# Mutations in an antibody Fv modelled against a putative Arcobacter aldolase

An arginine on a helix, flanked by a tyrosine and a leucine and lying near a largely hydrophobic loop, marked the site studied on the putative 4-hydroxy-4-methyl-2-oxoglutarate aldolase of Arcobacter arenosus. The binder was an antibody Fv. All structures and changes in binding were computed, and none was measured in the laboratory.

Target sequence: MDYEKYAEFSPCDYAGPLKRESFMDAGIKELWPRIPRISGPAFTVEMVGGENLSLHRAIYEAPEGSIIVAQSNTMDYAVIGGNVALIAKKRGIRGFIIDGLVRDIGEIRENKVPIFARGVIPMPGGKKNAVPVNIPIIAGGISVNPGDIIVADEEGVVVIPKDNAEEIYYQTKTNVEKEKATSFEQWAANHKEKIDSFYS

Starting Fv: VH: QVQLVQSGAEVKKPGSSVKVSCKASGGSIRKHAVSWVRQAPGQGLEWMGGILPILDIINYAQKFQGRVTITADESTSTAYMELSSLRSEDTAVYYCAREEGSTQALAFWGQGTLVTVSS VL: DIQMTQSPSSLSASVGDRVTITCRASQSVYRALNWYQQKPGKAPKLLIYAASYLQSGVPSRFSGSGSGTDFTLTISSLQPEDFATYYCQQVFSGPQTFGQGTKVEIK

Modelled complex:
């Protein structure tokens, strides 16, 4: 499957065919400015009890081209740092969506590792306990299944269900092509007429 | 498709040591946890320890701490378990088992190695 | 070490019966719990991983549920080939631990 084609459109463009439950909440943000849009299949990770061993296992198991999506269940500890993020990038991981906190953001930015998270904290979690990786999780307030298509940029994170991904892609493409066929001036005129009709 | 083949049965005297090998084919052991599990006659399964080579993680059950050594040779895809200071209650079938993915779910089992400790 | 307690230690049931086996952890193991079947003279066979996920090749009459400390293995319609001993295993914390086993006998 060509996972890169989904980055042809922004997360905003996917709001046409997709509903609210496909979009992560606003707390999941790019952690350094102007991260290029990424797309790829989700490799899902849950971490519990302040332990991040599951993420360390995930970076070695996830196929090249994957986006790691992590549910940390904590706001007290960072679940990934600079060295682990760089190793993952060198192994072909396209980026990270972290429902939680990270550390070493200066190194991550310098190494240009795409990362979206709730924020930063210097304190790392433990590495003693793990739960199974690549099973369904909750991240950004929504369900994320292994293999779901992630598209992320400065606008936010959309999770496209893998079973419908081709249909969603072509619906989005059709909508975007329609919008391009309308000049801004035509769009603005139609918008004003519509708004005026609500006040008549 | 992953197959684990263990070394053959052994008869040992009390106080000696045994080293059981577990060779994997059809898959690597570097990225996956390999566990050693024993079963005495008529008894349940007892986890002895495990190794995850890629992260240099080795864990032992407290009961065996100090008597068991688990190693892996990635070049031959072979794990080893050595149990020292053998006693008659160490008579058991010893299994190696490897996880699938990073689940720690033991999907692949060796055939078992009977170790008999008798005077 | 986390202790795993299975109930019952043995049971007898007829073909077609629904069989339920429970496993309780001394502290939370979240979803890191597996179920195995072992027949006499053979190595154990994985049935369920991550509390509720059916291993490939395992019949759909087997299911697992639970999280935290309380877990259940269910056989919805017992078959003659299901005569075996069943074990749970926690894999959250090293050292890992097995339950003591539940022997299922067919009447």
């Amino acid at each position: 499957m060509d996972y890169e084609k989904y980055a042809e459109f922004s997360p905003c463009d996917y709001a046409g065919p997709l509903k609210r439950e496909s979009f992560m909440d606003a707390g999941i943000k790019e952690l350094w400015p102007r991260i290029p849009r990424i797309s790829g299949p989700a490799f899902t990770v849950e971490m519990v009890g302040g332990e991040n061993l599951s993420l360390h296992r995930a970076i070695y198991e996830a196929p090249e081209g994957s986006i790691i999506v992590a549910q940390s269940n904590t706001m007290d500890y960072a679940v990934i740092g600079g060295n682990v993020a760089l190793i993952a990038k060198k192994r072909g991981i396209r980026g990270f969506i972290i429902d939680g906190l990270v550390r070493d953001i200066g190194e991550i930015r310098e190494n240009k590792v795409p990362i979206f998270a709730r924020g930063v904290i210097p304190m790392p979690g433990g590495k003693k306990n793990a739960v199974p990786v690549n099973i369904p999780i909750i991240a950004g307030g929504i369900s994320v299944n292994p293999g779901d298509i992630i598209v992320a940029d400065e606008e936010g994170v959309v999770v496209i269900p893998k079973d419908n991904a081709e249909e969603i892609y072509y619906q989005t493409k059709t909508n975007v092509e329609k919008e391009k066929a309308t000049s801004f001036e035509q769009w603005a005129a139609n918008h004003k007429e519509k708004i005026d009709s609500f006040y008549s | 498709q992953v197959q684990l083949v263990q070394s053959g049965a052994e008869v040992k005297k009390p106080g000696s040591s045994v080293k059981v090998s577990c060779k994997a084919s059809g898959g690597s052991i570097r990225k996956h946890a390999v566990s050693w599990v024993r079963q005495a006659p008529g008894q349940g399964l007892e986890w002895m320890g495990g190794i995850l080579p890629i992260l240099d993680i080795i864990n032992y059950a407290q009961k065996f701490q100090g008597r068991v050594t688990i190693t892996a040779d990635e070049s031959t895809s072979t794990a080893y378990m050595e149990l020292s200071s053998l006693r008659s209650e160490d008579t058991a079938v010893y299994y190696c088992a490897r996880e699938e993915g990073s689940t720690q779910a033991l999907a692949f089992w060796g055939q078992g190695t009977l170790v008999t400790v008798s005077s | 070490d986390i202790q795993m307690t299975q109930s019952p230690s043995s049971l007898s049931a007829s073909v077609g019966d629904r069989v339920t086996i429970t496993c309780r952890a001394s502290q939370s193991v979240y979803r890191a719990l597996n179920w195995y079947q072992q027949k006499p003279g053979k190595a154990p066979k994985l049935l369920i991983y991550a509390a509720s996920y059916l291993q490939s090749g395992v019949p759909s009459r087997f299911s697992g549920s639970g999280s935290g400390t309380d877990f259940t293995l269910t056989i919805s319609s017992l078959q003659p080939e299901d005569f075996a001993t069943y074990y749970c295993q926690q894999v959250f914390s090293g050292p890992q631990t097995f339950g003591q086993g539940t022997k299922v006998e067919i009447k």

Binder residues carry the prefix H: (heavy chain) or L: (light chain), and target residues carry none. Numbering runs sequentially along each chain and follows no antibody scheme.

In the starting model, the heavy chain mainly faced the helix. H:E99 formed a salt bridge with the arginine, R57, while CDR-H2 covered L53, R57 and Y60. The light chain lay across V48 and the loop from N129 to P136. Each variant was built on, and compared with, the best design so far, termed the incumbent.

## H:T103F and L:Y53V

The predicted consequence of H:T103F with L:Y53V was greatly weakened binding. H:T103 in CDR-H3 had rested against P132, and L:Y53 in CDR-L2 against I135 and P136. The variant could not be placed reliably on the target. Phenylalanine may have crowded the loop, or valine may have fallen short of the surface that tyrosine covered, but the effects could not be separated.

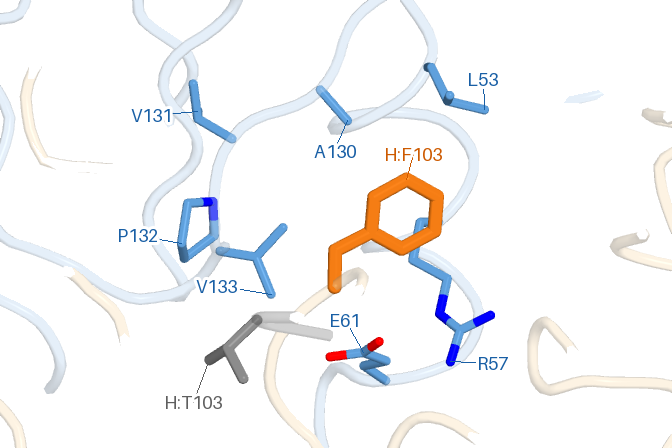
H:T103F is shown near R57, E61 and P132, with the old side chain in gray, the new one in orange and target residues in blue. Each close-up shows one of several predicted models, with close polar atoms joined by dashes; some don't hold up in repeat predictions, and the text doesn't count them.

## L:A50W

Carrying L:A50W, the modelled complex appeared far less stable than the incumbent. The methyl group of L:A50 in CDR-L2 had sat directly against P132, and with tryptophan no dependable binding pose emerged. Such a close approach probably left no room for an indole ring.

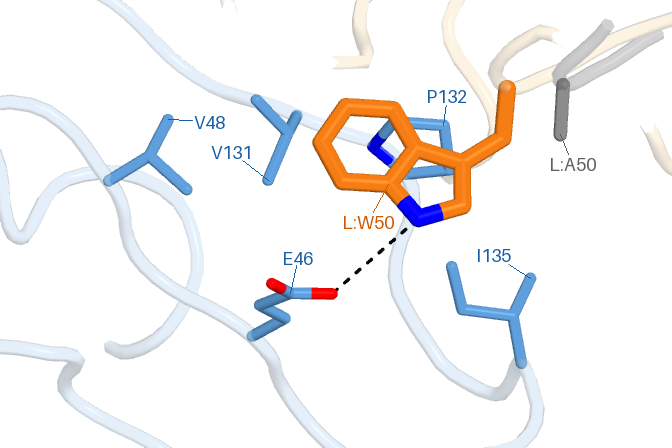
L:A50W is shown with E46, V48, V131, P132 and I135.

## H:L55E

H:L55E was predicted to weaken binding severely. The leucine in CDR-H2 had packed against the ring of Y60, whereas the glutamate variant had no well-defined position on the target. A carboxylate is costly to remove from water and was probably a poor substitute for this nonpolar contact.

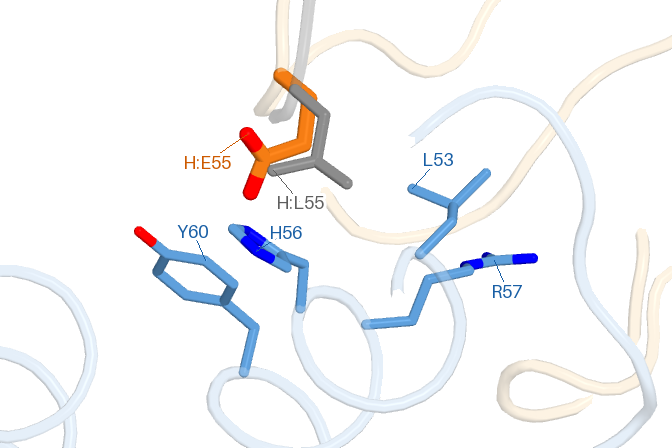
H:L55E, laid onto the earlier design's pose, is shown with L53, H56, R57 and Y60.

## H:Q104Y

The computed effect of H:Q104Y was to improve binding. The glutamine in CDR-H3 had only grazed R57 and A130, but tyrosine packed against R57. Elsewhere, H:K31 gained a hydrogen bond to the backbone of Y60. An aromatic ring offers a broad surface to an arginine side chain, which plausibly contributed to the gain. This variant became the incumbent.

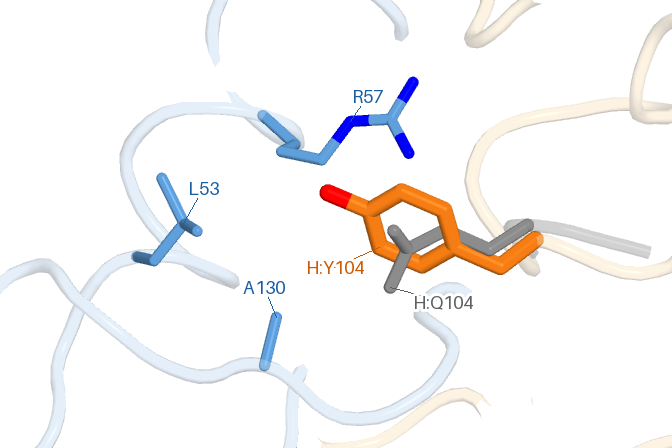
H:Q104Y is shown with L53, R57 and A130.

## H:S102K and L:Y53W

H:S102K with L:Y53W resulted in much weaker predicted binding. H:S102 in CDR-H3 had fitted against R57 and V133, hydrogen bonding to E61 and to the V133 backbone, while L:Y53 covered I135 and P136. The new contacts could not be established. Lysine may have been too long for this niche and unwelcome beside R57, although the bulkier tryptophan could equally have been responsible.

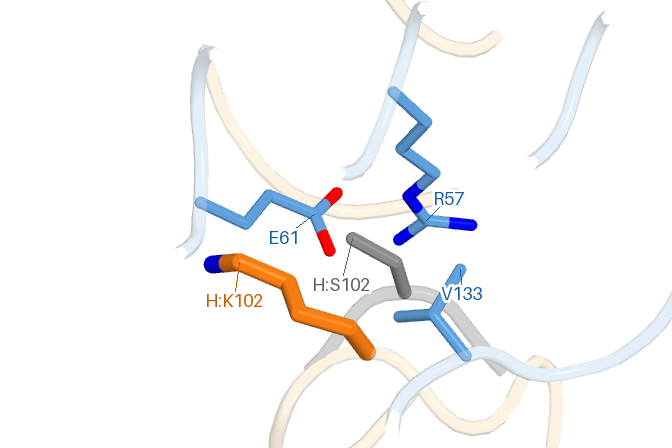
H:S102K is shown with R57, E61 and V133.

## H:L55A

With H:L55A, the complex was computed to be far less stable than the incumbent. The leucine now lay against both H56 and Y60, and shortening it left the placement of the Fv uncertain. Alanine adds no charge, so this result and that of H:L55E together suggested a need for nonpolar bulk.

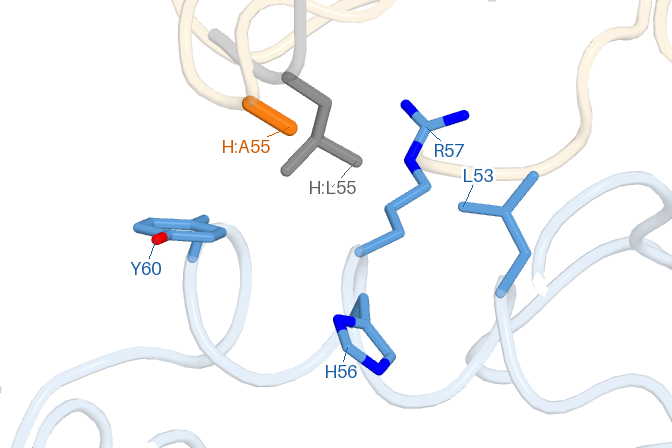
H:L55A is shown with L53, H56, R57 and Y60.

## H:L55F

H:L55F left predicted binding essentially unchanged. Phenylalanine kept the leucine's contacts with H56 and Y60 and also reached L53 and R57. Its tolerance fitted a preference for a sizeable hydrophobic residue, yet the wider footprint brought no evident benefit. The incumbent retained leucine.

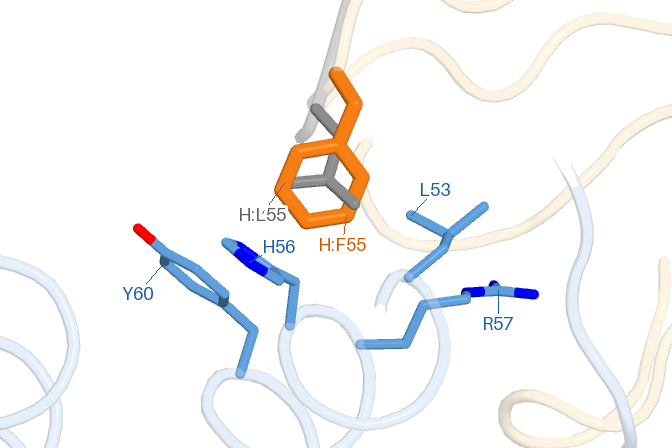
H:L55F is shown against L53, H56, R57 and Y60.

## H:I54G and L:F92I

Relative to the incumbent, H:I54G with L:F92I sharply reduced predicted binding. H:I54 in CDR-H2 had contacted Y60. L:F92 in CDR-L3 had spread across V48, N129, A130 and V131, with a main-chain hydrogen bond to A130. No trustworthy pose was obtained. Glycine removed a side chain and isoleucine replaced a flat ring with a smaller, branched group, so lost packing at either site could have accounted for the result.

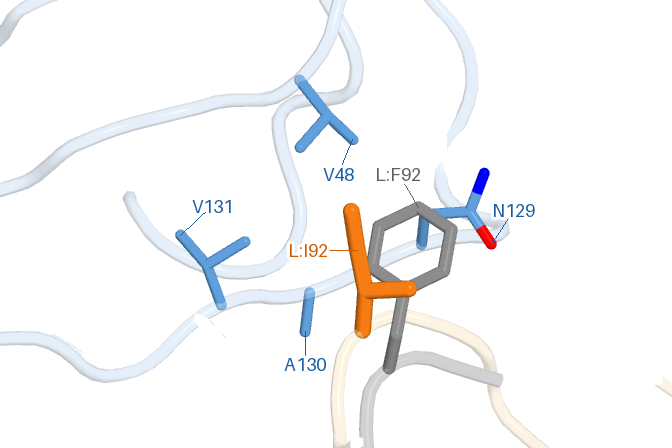
L:F92I is shown with V48, N129, A130 and V131.

## L:V91I

The expected consequence of L:V91I was weakened binding. The valine in CDR-L3 had made only glancing contact with A130, and isoleucine packed against P132. However, H:L55 lost its packing with Y60, and L:F92 its packing with A130. The added methylene may have shifted the Fv enough to cost more than it gained locally. The mutation was not retained from this variant.

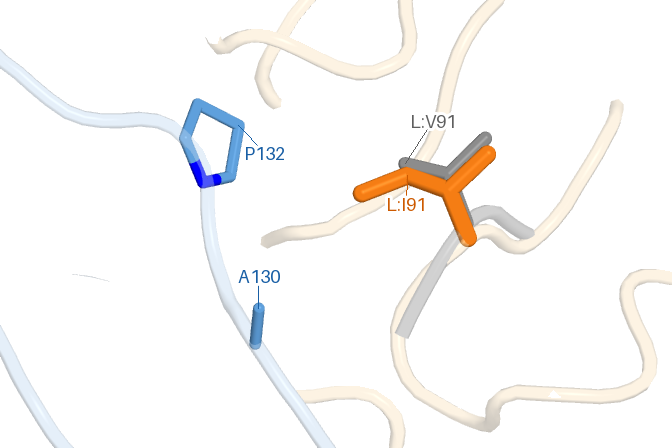
L:V91I is shown with A130 and P132.

## H:H32F and L:F92Q

Carrying H:H32F and L:F92Q, the predicted complex appeared much less stable than the incumbent. H:H32 in CDR-H1 had scarcely reached R57, whereas L:F92 had covered V48 and the stretch from N129 to V131. The model did not settle on a convincing arrangement. Polar glutamine was probably ill suited to the valines, but an effect of H:H32F could not be excluded.

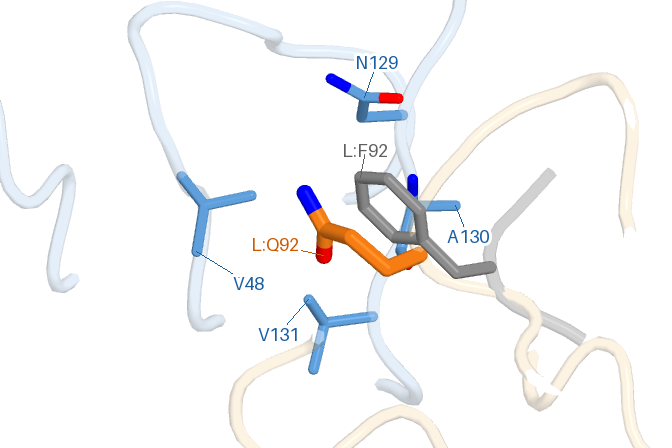
L:F92Q is shown with V48, N129, A130 and V131.

## H:Y104D

H:Y104D markedly weakened computed binding. The tyrosine had lain against R57, and the aspartate variant yielded no reliable pose. Although aspartate could in principle pair with arginine, it lacked the reach and surface of the ring, and R57 already had an acidic partner in H:E99. Opposite charge alone was apparently insufficient.

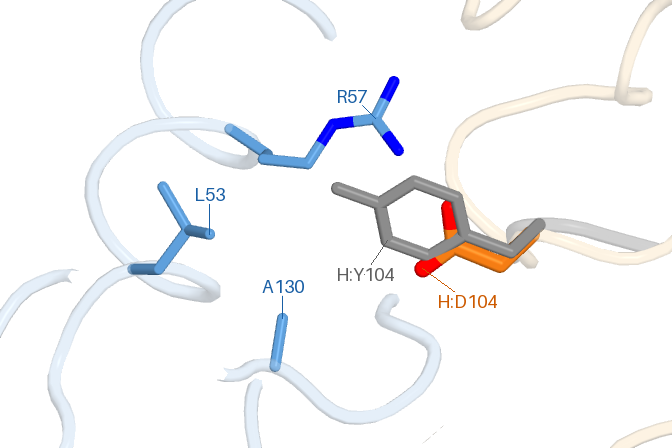
H:Y104D, laid onto the earlier design's pose, is shown with L53, R57 and A130.

## L:R31M and L:V91I

The modelled effect of L:R31M with L:V91I was to improve binding. L:R31 in CDR-L1 had formed a salt bridge with E46, packed against I135 and hydrogen bonded to the P136 backbone. Methionine exchanged these for packing against V131, while L:I91 only brushed A130 and P132. H:Y104 gained packing with V131 and P132, and H:S102 a further hydrogen bond to the V133 backbone. In turn, H:S102 lost its packing with R57 and a hydrogen bond to E61, and H:K31 lost a backbone hydrogen bond to R57.

Because L:V91I alone had been unfavorable, methionine evidently helped in its presence, perhaps by letting the Fv settle against the hydrophobic loop. L:R31M was not tested alone, so whether it needed the isoleucine remained unknown. Both mutations entered the new incumbent.

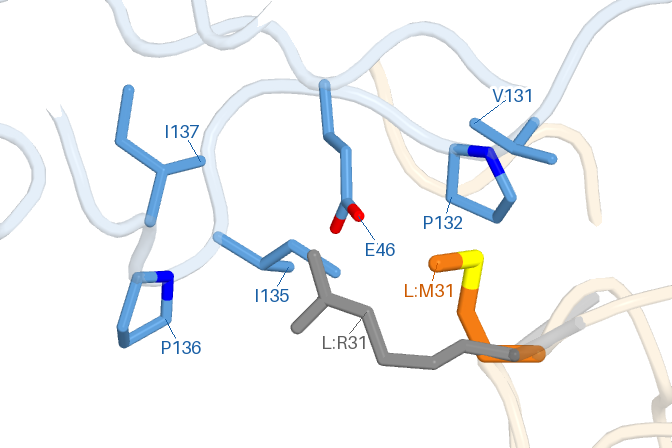
L:R31M is shown with E46, V131, P132, I135, P136 and I137.

## H:L55F and L:F92S

H:L55F with L:F92S led to greatly weakened binding in the prediction. In this incumbent, H:L55 only skimmed L53, H56, R57 and Y60, while L:F92 still packed against V48, N129 and V131. The variant's binding position was unresolved. Since H:L55F had been neutral earlier, replacing the L:F92 ring with a small, polar serine was the likelier cause, although the background had changed in the meantime.

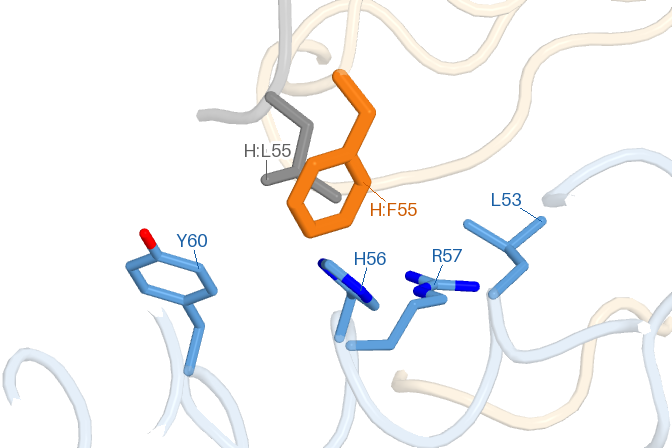
H:L55F is shown with L53, H56, R57 and Y60.

## H:L52D

Bearing H:L52D, the modelled complex appeared far less stable than the incumbent. The leucine in CDR-H2 had packed against R57, and aspartate formed a salt bridge with it instead. H:I54 and H:S102 gained contacts with R57, and H:L55 with L53. However, H:I57 lost its packing with L53, H:Y104 its packing with V131, and H:S102 a hydrogen bond to the V133 backbone. The new ion pair probably did not repay the cost of desolvating a carboxylate and disturbing the fit to the loop.

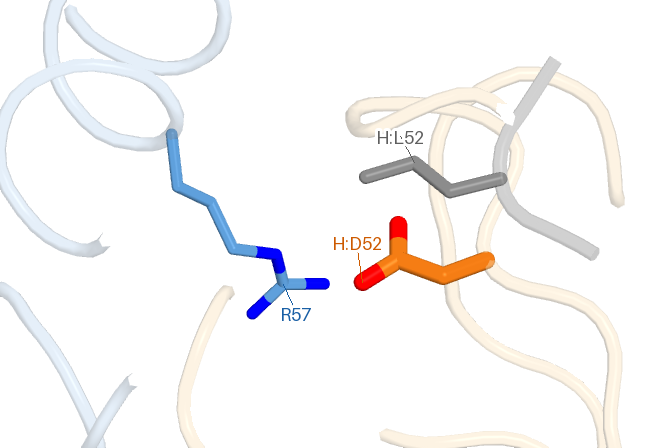
H:L52D is shown with R57.

## H:Y104F

H:Y104F was predicted to weaken binding substantially. By this stage, the tyrosine packed against R57, E61, V131, P132 and V133, and hydrogen bonded to E61. Phenylalanine packed only against R57 and A130. H:S102 regained its contacts with R57 and E61 but lost a hydrogen bond to the V133 backbone, and H:T103 packed against P132. As the two side chains differ only by a hydroxyl, the bond to E61 probably held the ring between helix and loop.

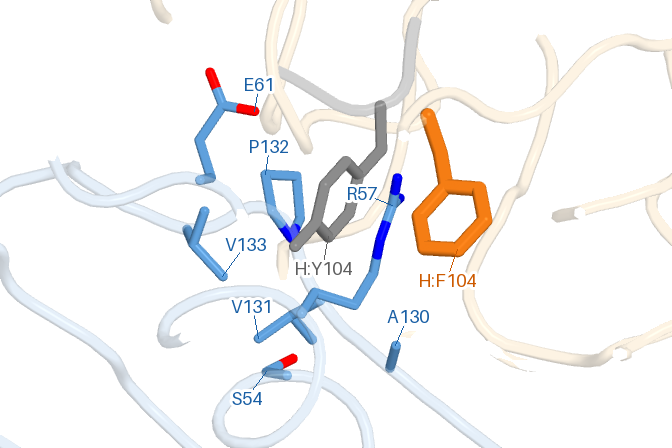
H:Y104F is shown with S54, R57, E61, A130, V131, P132 and V133.

## H:E99H

H:E99H reduced expected binding to well below that of the incumbent. The glutamate in CDR-H3 had formed a salt bridge with R57, and the histidine variant could not be positioned with any certainty. Histidine is mostly uncharged at neutral pH, so the loss of the arginine's counter-charge was a likely explanation.

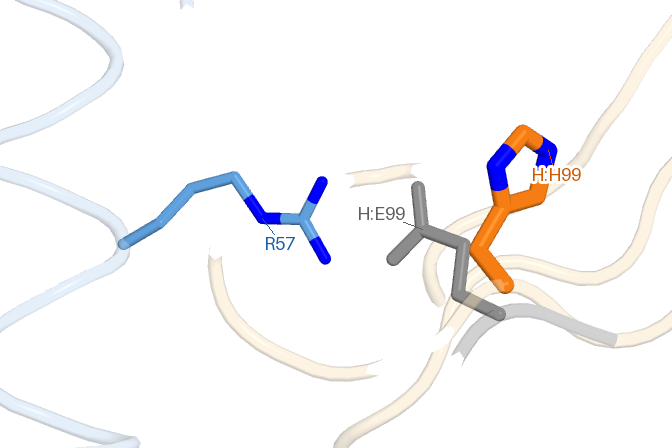
H:E99H, laid onto the earlier design's pose, is shown with R57.

## H:L52R and H:I54V

The computed consequence of H:L52R with H:I54V was much weaker binding. H:L52 had packed against R57 and H:I54 against Y60, and no credible pose remained after the change. The new arginine may have repelled R57, and valine may have reached Y60 less well. Neither mutation was tested separately.

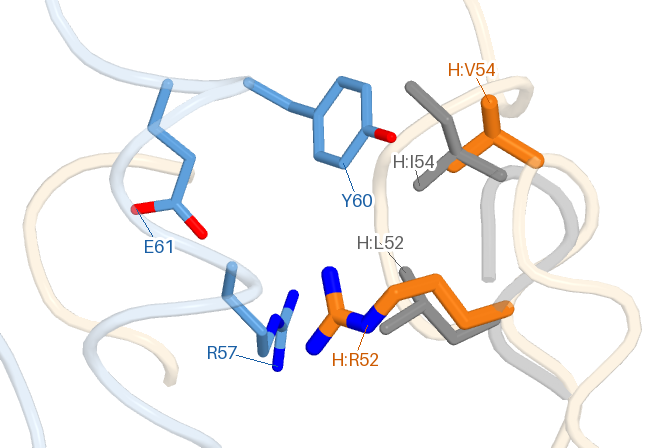
H:L52R and H:I54V, laid onto the earlier design's pose, are shown with R57, Y60 and E61.

## The final design and the preferences of the site

The best design carried H:Q104Y, L:R31M and L:V91I. It was predicted to bind far better than the starting Fv, and its interface was modelled with confidence.

Final Fv: VH: QVQLVQSGAEVKKPGSSVKVSCKASGGSIRKHAVSWVRQAPGQGLEWMGGILPILDIINYAQKFQGRVTITADESTSTAYMELSSLRSEDTAVYYCAREEGSTYALAFWGQGTLVTVSS VL: DIQMTQSPSSLSASVGDRVTITCRASQSVYMALNWYQQKPGKAPKLLIYAASYLQSGVPSRFSGSGSGTDFTLTISSLQPEDFATYYCQQIFSGPQTFGQGTKVEIK

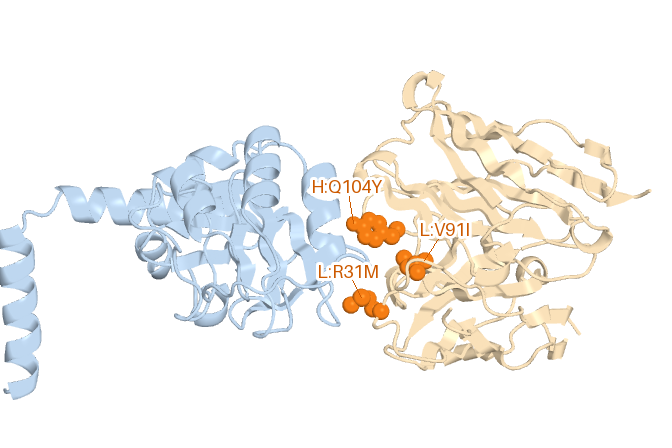
The whole final complex is shown with the target in pale blue, the binder in pale orange and the side chains that differ from the start as orange spheres.

Around R57, the predictions favored an acidic partner at H:99, a nonpolar leucine at H:52 and a tyrosine at H:104 that spanned helix and loop and hydrogen bonded to E61. Along the helix, they favored leucine or phenylalanine at H:55, beside the isoleucines H:I54 and H:I57 that covered Y60 and L53.

On the loop, they favored a small residue at L:50 against P132 and methionine at L:31 against V131, the latter tested only with L:I91. They were also consistent with keeping L:F92 over V48 and V131, L:Y53 over I135 and P136, and H:S102 at the V133 backbone, although these positions were changed only in double mutants.

The changes to avoid, according to the models, were carboxylates at H:52, H:55 or H:104, alanine at H:55, tryptophan at L:50, and loss of the H:E99 charge or the H:Y104 hydroxyl. An extra contact or salt bridge did not by itself improve predicted binding, which seemed to depend on fitting the helix and the loop together.